Minibinder design against pyridoxamine 5'-phosphate oxidase

The target is a pyridoxamine 5'-phosphate oxidase from Actinomycetota, possibly a single domain of the protein. Its site combines strands and adjoining loops with a helical region, presenting exposed backbone and a mix of hydrophobic and charged side chains.

Target sequence: MLAAGRFGTLAAVRSTGHPHLSTVLYDWDPAERTVRVSTTAERLKARQLRRDPHASLHVQGPDVWSFAVAEGLAEVSEPTAVPGDTVGRELLALTPGFPDPADEAAFLAQAVTDRRVVVRLRVSRLYGTALDITG

Starting binder, 73 residues: SNPNASAKIRPIPSDDPQKLRFEGILTLDGKDYEVTAVMDQKAEMELDVKGADGDEEVLRDAERLFRIQVWLQ

Predicted complex (target, then binder):
Amino acid sequence: MLAAGRFGTLAAVRSTGHPHLSTVLYDWDPAERTVRVSTTAERLKARQLRRDPHASLHVQGPDVWSFAVAEGLAEVSEPTAVPGDTVGRELLALTPGFPDPADEAAFLAQAVTDRRVVVRLRVSRLYGTALDITG
Amino acid sequence: SNPNASAKIRPIPSDDPQKLRFEGILTLDGKDYEVTAVMDQKAEMELDVKGADGDEEVLRDAERLFRIQVWLQ
């Protein structure tokens, strides 16, 4: 489920202690046991995770009662500053890739304009009814 | 790549929790096309481009630009 999916619900901790929930696209790296999410530096999820790194990703299965949760501590990168820098290439790696170099360049440039960051969730616990973590 | 092509999308409600839906506008050479897109959990995407009338270049530009925009949401 986690390895087969590309979107889910990210939970971060608000300053009040309440969970903040948002729909995100993600990529699962089974070798490093890391979930990566692309967002922008000014969005609440990025600021909340920088302050409090406790996070979970919930992925809904095909049945309403099937799910997987990846729980851990998140790191938030610096915004990508130059197209093709280390963060920018990490963001590109979350995508299926763009065969046309002009599209890759457009993606990298727009990521800089948007002040995009990578959230790296280091997963310490997996729970749920369907835990497929291999790609 | 077409320098006079642009796309803008937004997520819209889906009645299938296993699919994301998006709608947007492709602008190509000053002409606007309404586009809807659906993406599954494998990140496979299907597009419907209103008014393209089988124009392969319009369909290719729509798919290309919408794929970029999905990963910038």

The structures and binding effects described here are all computed rather than measured. Each round makes substitutions in the binder and compares the variant with the baseline, the best design so far.

1. L20F/L72Q changes two leucines: strand residue Leu20 rests on target Phe7, while helix residue Leu72 packs against target Phe107, Gln110 and Arg116. The variant is predicted to bind far worse and is dropped. It has no reliable bound structure, though a polar amide beside Phe107 and crowding beside Phe7 are both plausible causes.

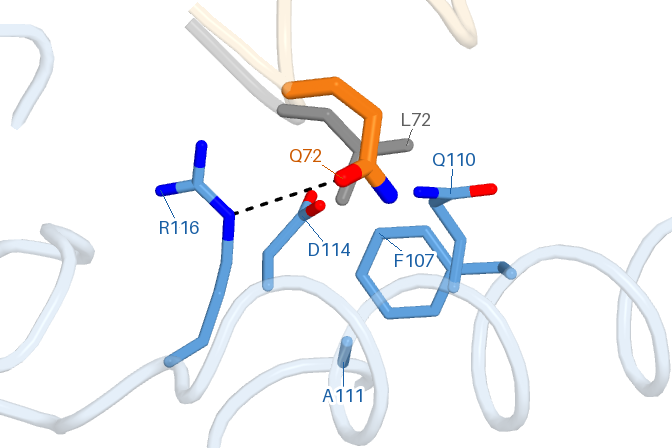
L72Q beside target Phe107, Gln110 and Arg116, with the old side chain gray, the new one orange and target residues blue. In every panel, a dashed line is a polar contact in that particular model; some don't hold up in repeat predictions, and the text doesn't count them.

2. Q18E/W71H alters loop residue Gln18, which hydrogen-bonds to the target backbone at Gln60 and Gly61, and helix residue Trp71, which covers target Arg6, Leu25, Leu94, Thr95 and Pro96. The model estimates diminished binding, so the baseline stays. Glu18 loses those bonds, probably because a carboxylate cannot donate to backbone carbonyls. The smaller His71 reaches only Thr95 and Pro96, and binder Ile68 leaves target Phe107.

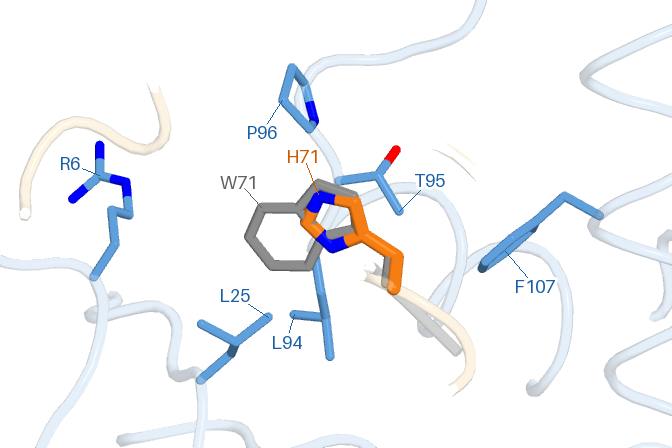
W71H with target Leu25, Leu94, Thr95 and Pro96.

3. L26F/A43G changes two strand residues: Leu26 has no lasting target contact, and Ala43 grazes target Arg6. The binder may well bind more avidly, by this prediction, and both substitutions enter the baseline. Neither makes a new contact, but binder Leu72 now reaches target Ala111. A small adjustment of the fold could be responsible.

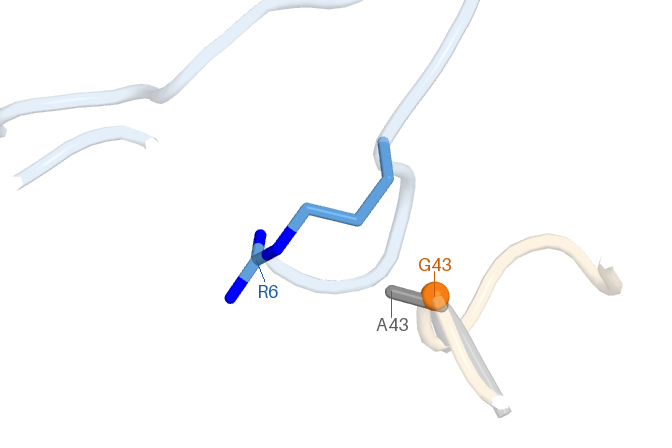
A43G near target Arg6.

4. L20M/M39K/R64A replaces Leu20 on target Phe7, strand residue Met39 on target Leu25, and helix residue Arg64, which forms a salt bridge with target Asp103. The modelled binder appears to bind much less tightly and is discarded. No dependable complex emerges. Alanine cannot form the salt bridge, and lysine would bring charge to a hydrophobic contact, so either could contribute.

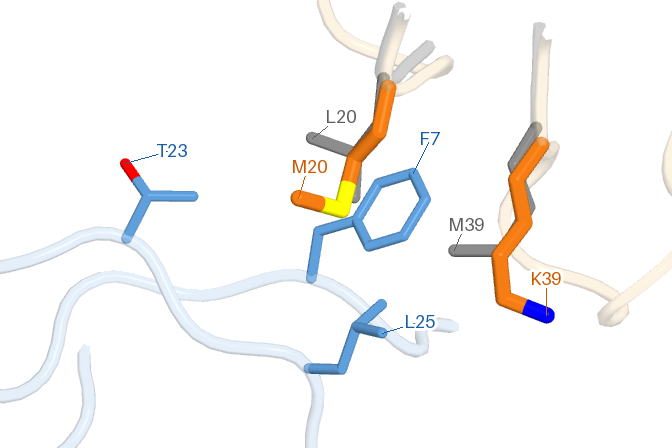
L20M/M39K with target Phe7, Thr23 and Leu25.

5. Q41N/Q73F changes loop residue Gln41, which packs against target Gly5 and Phe7 and hydrogen-bonds to the backbone of Arg6 and Phe7. It also replaces terminal Gln73, whose main chain bonds to target Arg43 and Arg116. According to the structural model, binding decreases, and the baseline holds. Asn41 keeps only the main-chain bond to Arg6, and Phe73 merely brushes the arginines. Asparagine's shorter reach may account for part of the loss.

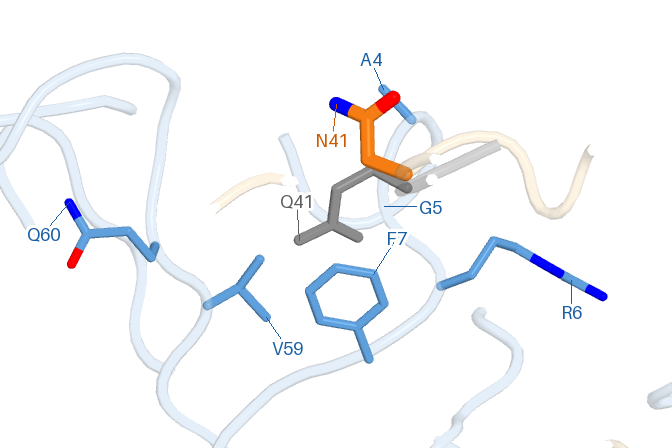
Q41N beside target Gly5, Arg6 and Phe7.

6. L20A/M39E/L72D replaces the hydrophobic side chains meeting target Phe7, Leu25 and the patch around Phe107, respectively. The predicted interaction suffers badly, and nothing is kept. The binder finds no credible placement. Burying carboxylates against nonpolar surface is probably costly, even with target Arg116 near position 72.

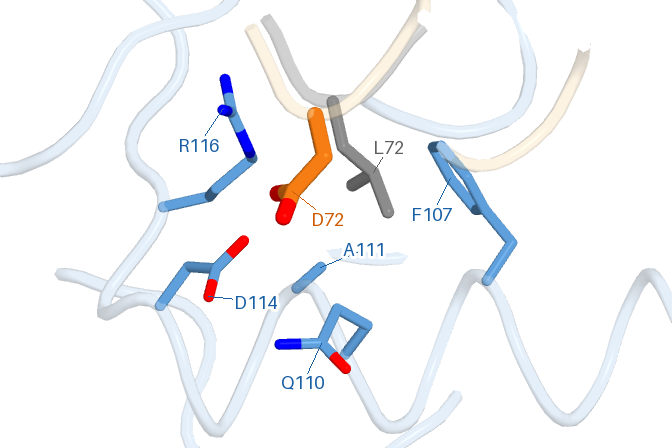
L72D, overlaid on the earlier design's pose, with target Phe107, Ala111 and Arg116.

7. Q41A/R67L/Q73L changes Gln41 on the target's Gly5–Phe7 segment, helix residue Arg67 at the edge of target Phe98, and Gln73 beside target Arg43 and Arg116. This variant is expected to bind worse and is set aside. Leu67 packs against Phe98 and Leu73 keeps the main-chain bonds, but Ala41 retains only its main-chain bond to Arg6, and binder Ile68 loses target Phe107. These losses seem to outweigh the added packing.

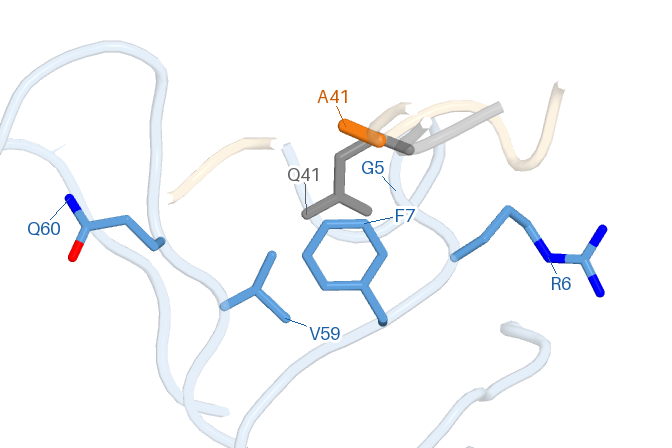
Q41A beside target Gly5, Arg6 and Phe7.

8. Q18L/K42L/R64Q alters Gln18 on the target's Gln60–Pro62 segment, loop residue Lys42, which skims target Ala4 and Arg6, and Arg64, the partner of target Asp103. The model estimates sharply diminished binding, so the baseline stands. Leu18 packs against Gln60 and Pro62, and Leu42 against Ala4, but position 18's hydrogen bonds and the salt bridge disappear. Binder Gln41 also trades its side-chain bonds to Arg6 and Phe7 for one to Gln60. Nonpolar contact apparently cannot replace this polar network.

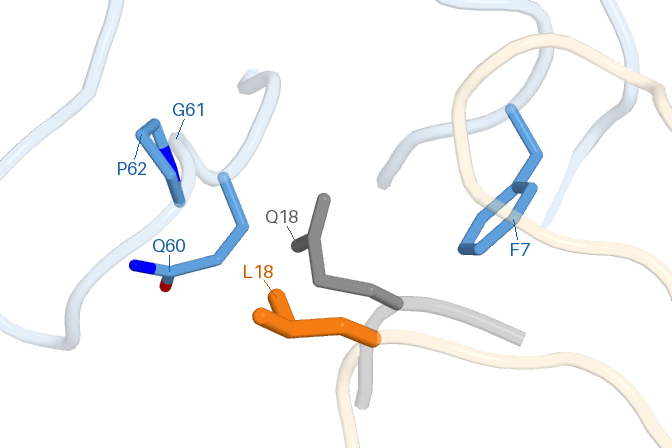
Q18L with target Gln60, Gly61 and Pro62.

9. A7M/D32E changes the binder's strand residues Ala7 and Asp32, neither in sustained contact with the target. The prediction is that this binder may well bind more avidly, and both substitutions are carried forward. The new side chains also stay off the target, so contacts do not explain the gain. Both residues generally suit strands better than those they replace, which might steady the fold.

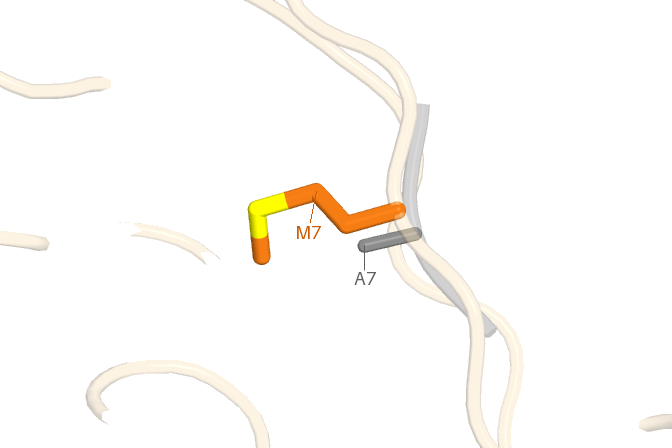
A7M, with no target residue close enough to be drawn.

10. K42H/V70L changes Lys42, lightly touching target Ala4 and Arg6, and helix residue Val70, just reaching target Leu25. In the model, the binder appears to bind far less tightly, and the baseline is retained. His42 bonds to the Ala4 backbone and Leu70 packs against Leu25. However, binder Gln18 loses target Gln60 and Pro62, and binder Gln41 loses target Gly5, suggesting that the new contacts displace more useful ones.

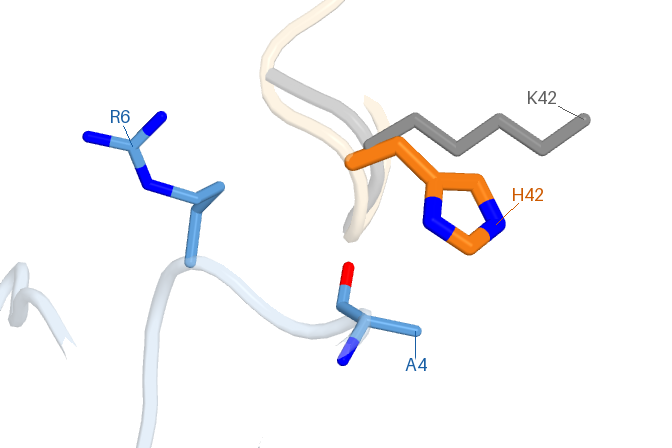
K42H near target Ala4 and Arg6.

11. M39L/Q73L replaces Met39, now only brushing target Phe7 and Leu25, and Gln73, whose main chain binds target Arg43 and Arg116. The structural model shows a large decrease in binding, so neither is adopted. Both leucines preserve those contacts. Elsewhere, binder Leu72 loses target Ala111, while binder Ser1 and Trp71 gain target Asp100 and Leu94, respectively. These shifts do not explain so large a drop.

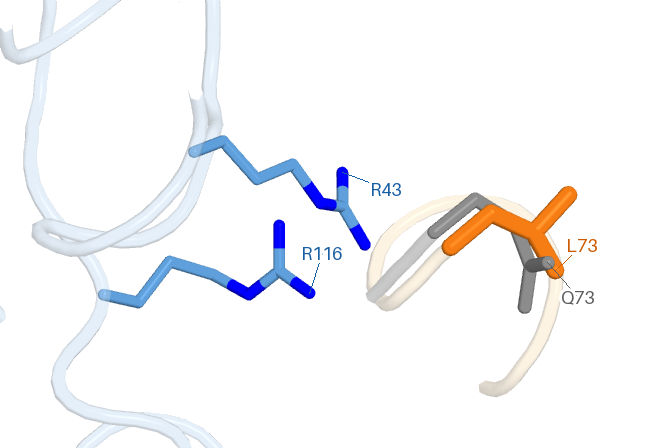
Q73L with target Arg43 and Arg116.

12. Q41N/V70I revisits Gln41 on the target's Gly5–Phe7 segment and Val70 at the fringe of target Leu25. The computed interaction suffers, leaving the baseline in place. Ile70 adds no packing, and binder Gln18 loses target Pro62. This time Asn41 keeps the hydrogen bonds and the Phe7 contact, but it again misses Gly5. Asparagine can apparently supply the chemistry without quite matching glutamine's fit.

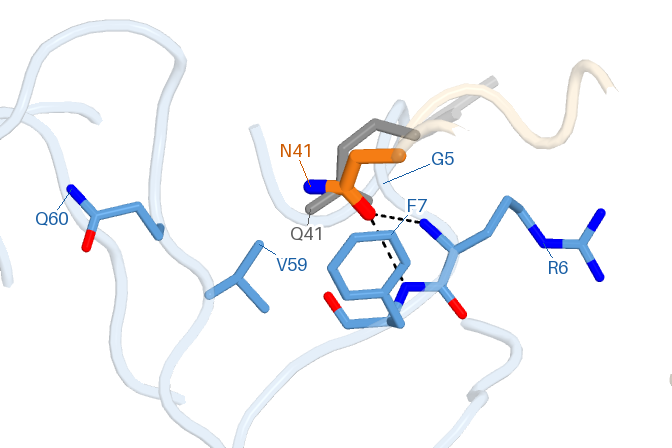
Q41N against target Gly5, Arg6 and Phe7.

13. L20I/L72N changes Leu20 on target Phe7 and Leu72 on target Phe107, Gln110, Ala111 and Arg116. The variant is predicted to bind much worse and is not kept. Ile20 still meets Phe7, whereas Asn72 loses all its packing and retains only the main-chain bond to Arg116. The short, polar side chain at 72 is the likelier cause.

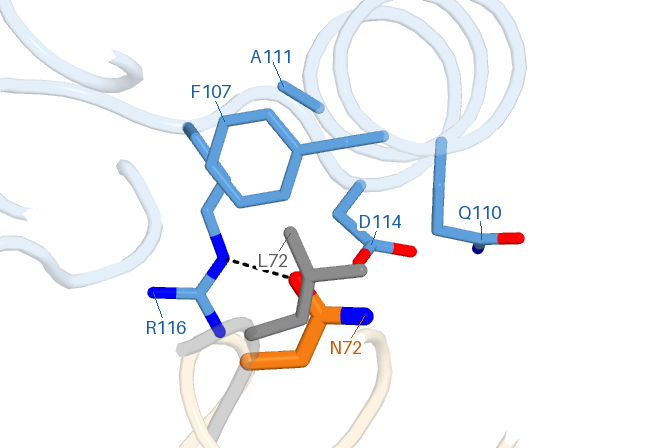
L72N with target Phe107, Gln110, Ala111 and Arg116.

14. R64N/L72I alters Arg64, paired with target Asp103, and Leu72 in the target's Phe107 patch. The model estimates greatly diminished binding, and the baseline continues. Asn64 forms no salt bridge, and Ile72 holds only target Arg116. Among other shifts, binder Ile68 loses Asp103 and binder Gln73 loses its bond to Arg116. Isoleucine's branching near the backbone probably fits poorly here, although the lost charge pair confounds the comparison.

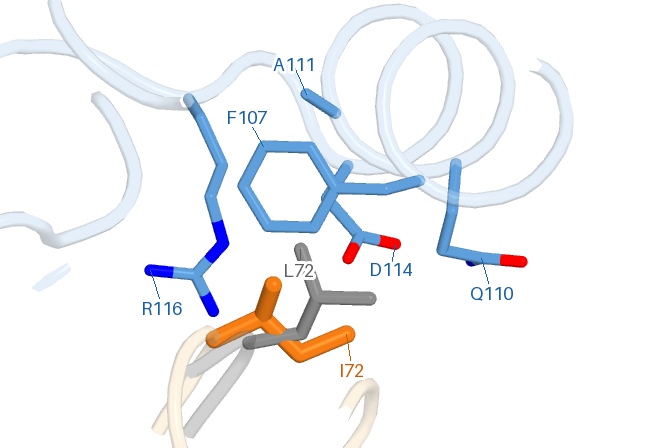
L72I with target Phe107, Ala111 and Arg116.

15. L20A/L72M again changes the leucines facing target Phe7 and the Phe107 patch. This binder may well bind less avidly, the model suggests, and it is passed over. Met72 preserves all of leucine's contacts, and Ala20 still touches Phe7. The cause is not evident, though alanine should bury less surface and methionine is more flexible.

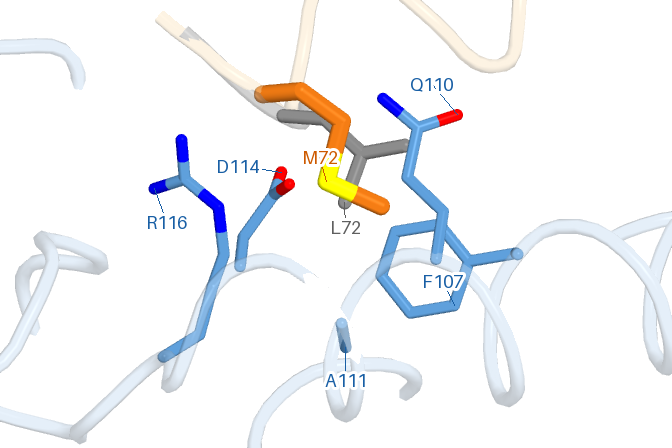
L72M with target Phe107, Gln110, Ala111 and Arg116.

16. D61E/E63R/L72F changes helix residues Asp61 and Glu63, both without steady target contacts, and Leu72 on target Phe107, Gln110, Ala111 and Arg116. The modelled binder appears to bind more tightly, and all three substitutions join the baseline. Phe72 keeps leucine's partners, while Glu61 and Arg63 stay off the target. Binder Gln69 gains a hydrogen bond to Gln110 and binder Trp71 reaches Phe107, although Gln73 loses its bond to Arg116. The aromatic ring plausibly fills the patch better, but the other substitutions may also help.

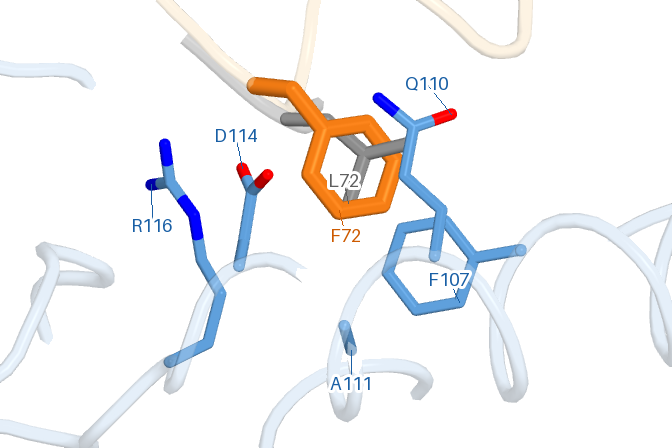
L72F with target Phe107, Gln110, Ala111 and Arg116.

17. S1G/W71Q/Q73E changes Ser1, which grazes target Asp100, Ala102 and Asp103; Trp71, on target Leu25, Thr95, Pro96 and Phe107; and Gln73, bonded to target Arg43. According to the structural model, binding falls steeply, and the variant is dropped. Gly1 loses contact, Gln71 only skims target Arg116, and Glu73 makes no salt bridge with Arg43. Binder Gln69 also loses its bond to target Gln110. Removing the broad indole ring is probably the main cost.

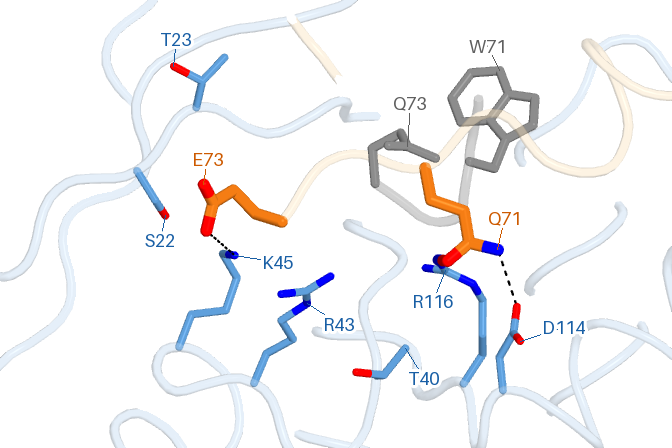
W71Q/Q73E, with the old binder overlaid on the new pose, near target Thr23, Arg43 and Arg116.

18. D40L/Q41M/I68N replaces strand residue Asp40, barely reaching target Arg6 and Phe7; Gln41, hydrogen-bonded to their backbone; and helix residue Ile68, packed against target Phe98, Asp103 and Phe107. The predicted interaction suffers severely, so the baseline remains. No trustworthy complex is obtained. Methionine lacks glutamine's hydrogen-bonding amide, and asparagine would be a poor partner for the phenylalanines.

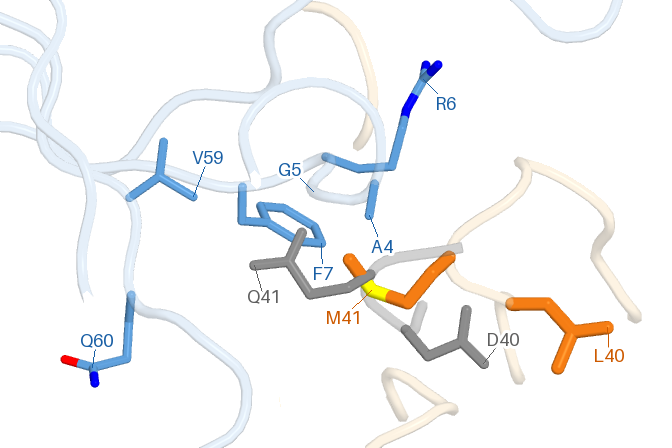
D40L/Q41M beside target Gly5, Arg6 and Phe7.

The best design comes from round 16 and carries A7M/L26F/D32E/A43G/D61E/E63R/L72F. It is predicted to bind far better than the starting binder, with a confidently modelled interface.

Final sequence: SNPNASMKIRPIPSDDPQKLRFEGIFTLDGKEYEVTAVMDQKGEMELDVKGADGDEEVLREARRLFRIQVWFQ

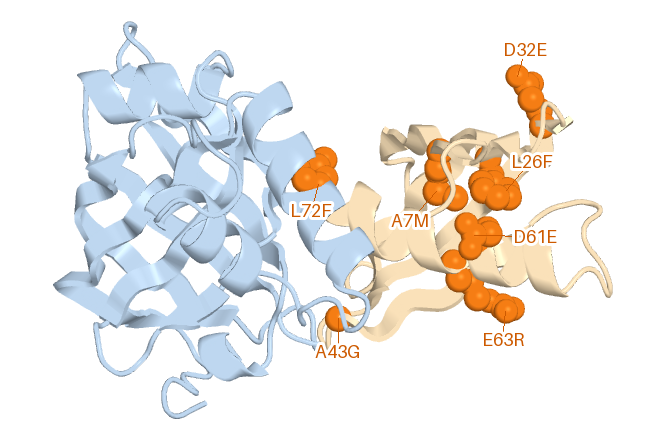
The final complex, with the target pale blue, the binder pale orange and side chains that differ from the start as orange spheres.

Every round combines substitutions, so preferences at individual positions remain inferences. The predictions favor a binder helix with broad hydrophobic side chains: Ile68 against target Phe98 and Phe107, Trp71 across target Leu25, Thr95, Pro96 and Phe107, and phenylalanine or leucine at 72 against the target's Phe107–Arg116 patch. Binder Arg64 supplies the positive charge for target Asp103, and the main chain at 72 and 73 engages target Arg116 and Arg43.

On the other side of the interface, the predictions favor glutamine at binder positions 18 and 41 to hydrogen-bond with exposed target backbone, and leucine at 20 against target Phe7. They argue against polar residues at 68, 71 or 72, isoleucine at 72, charge at 39, and removing the charge at 64. Extra contacts at binder positions 42, 67 and 70 bring no predicted gain in the combinations tried, whereas every improved variant includes substitutions off the interface and leaves the main anchoring contacts in place.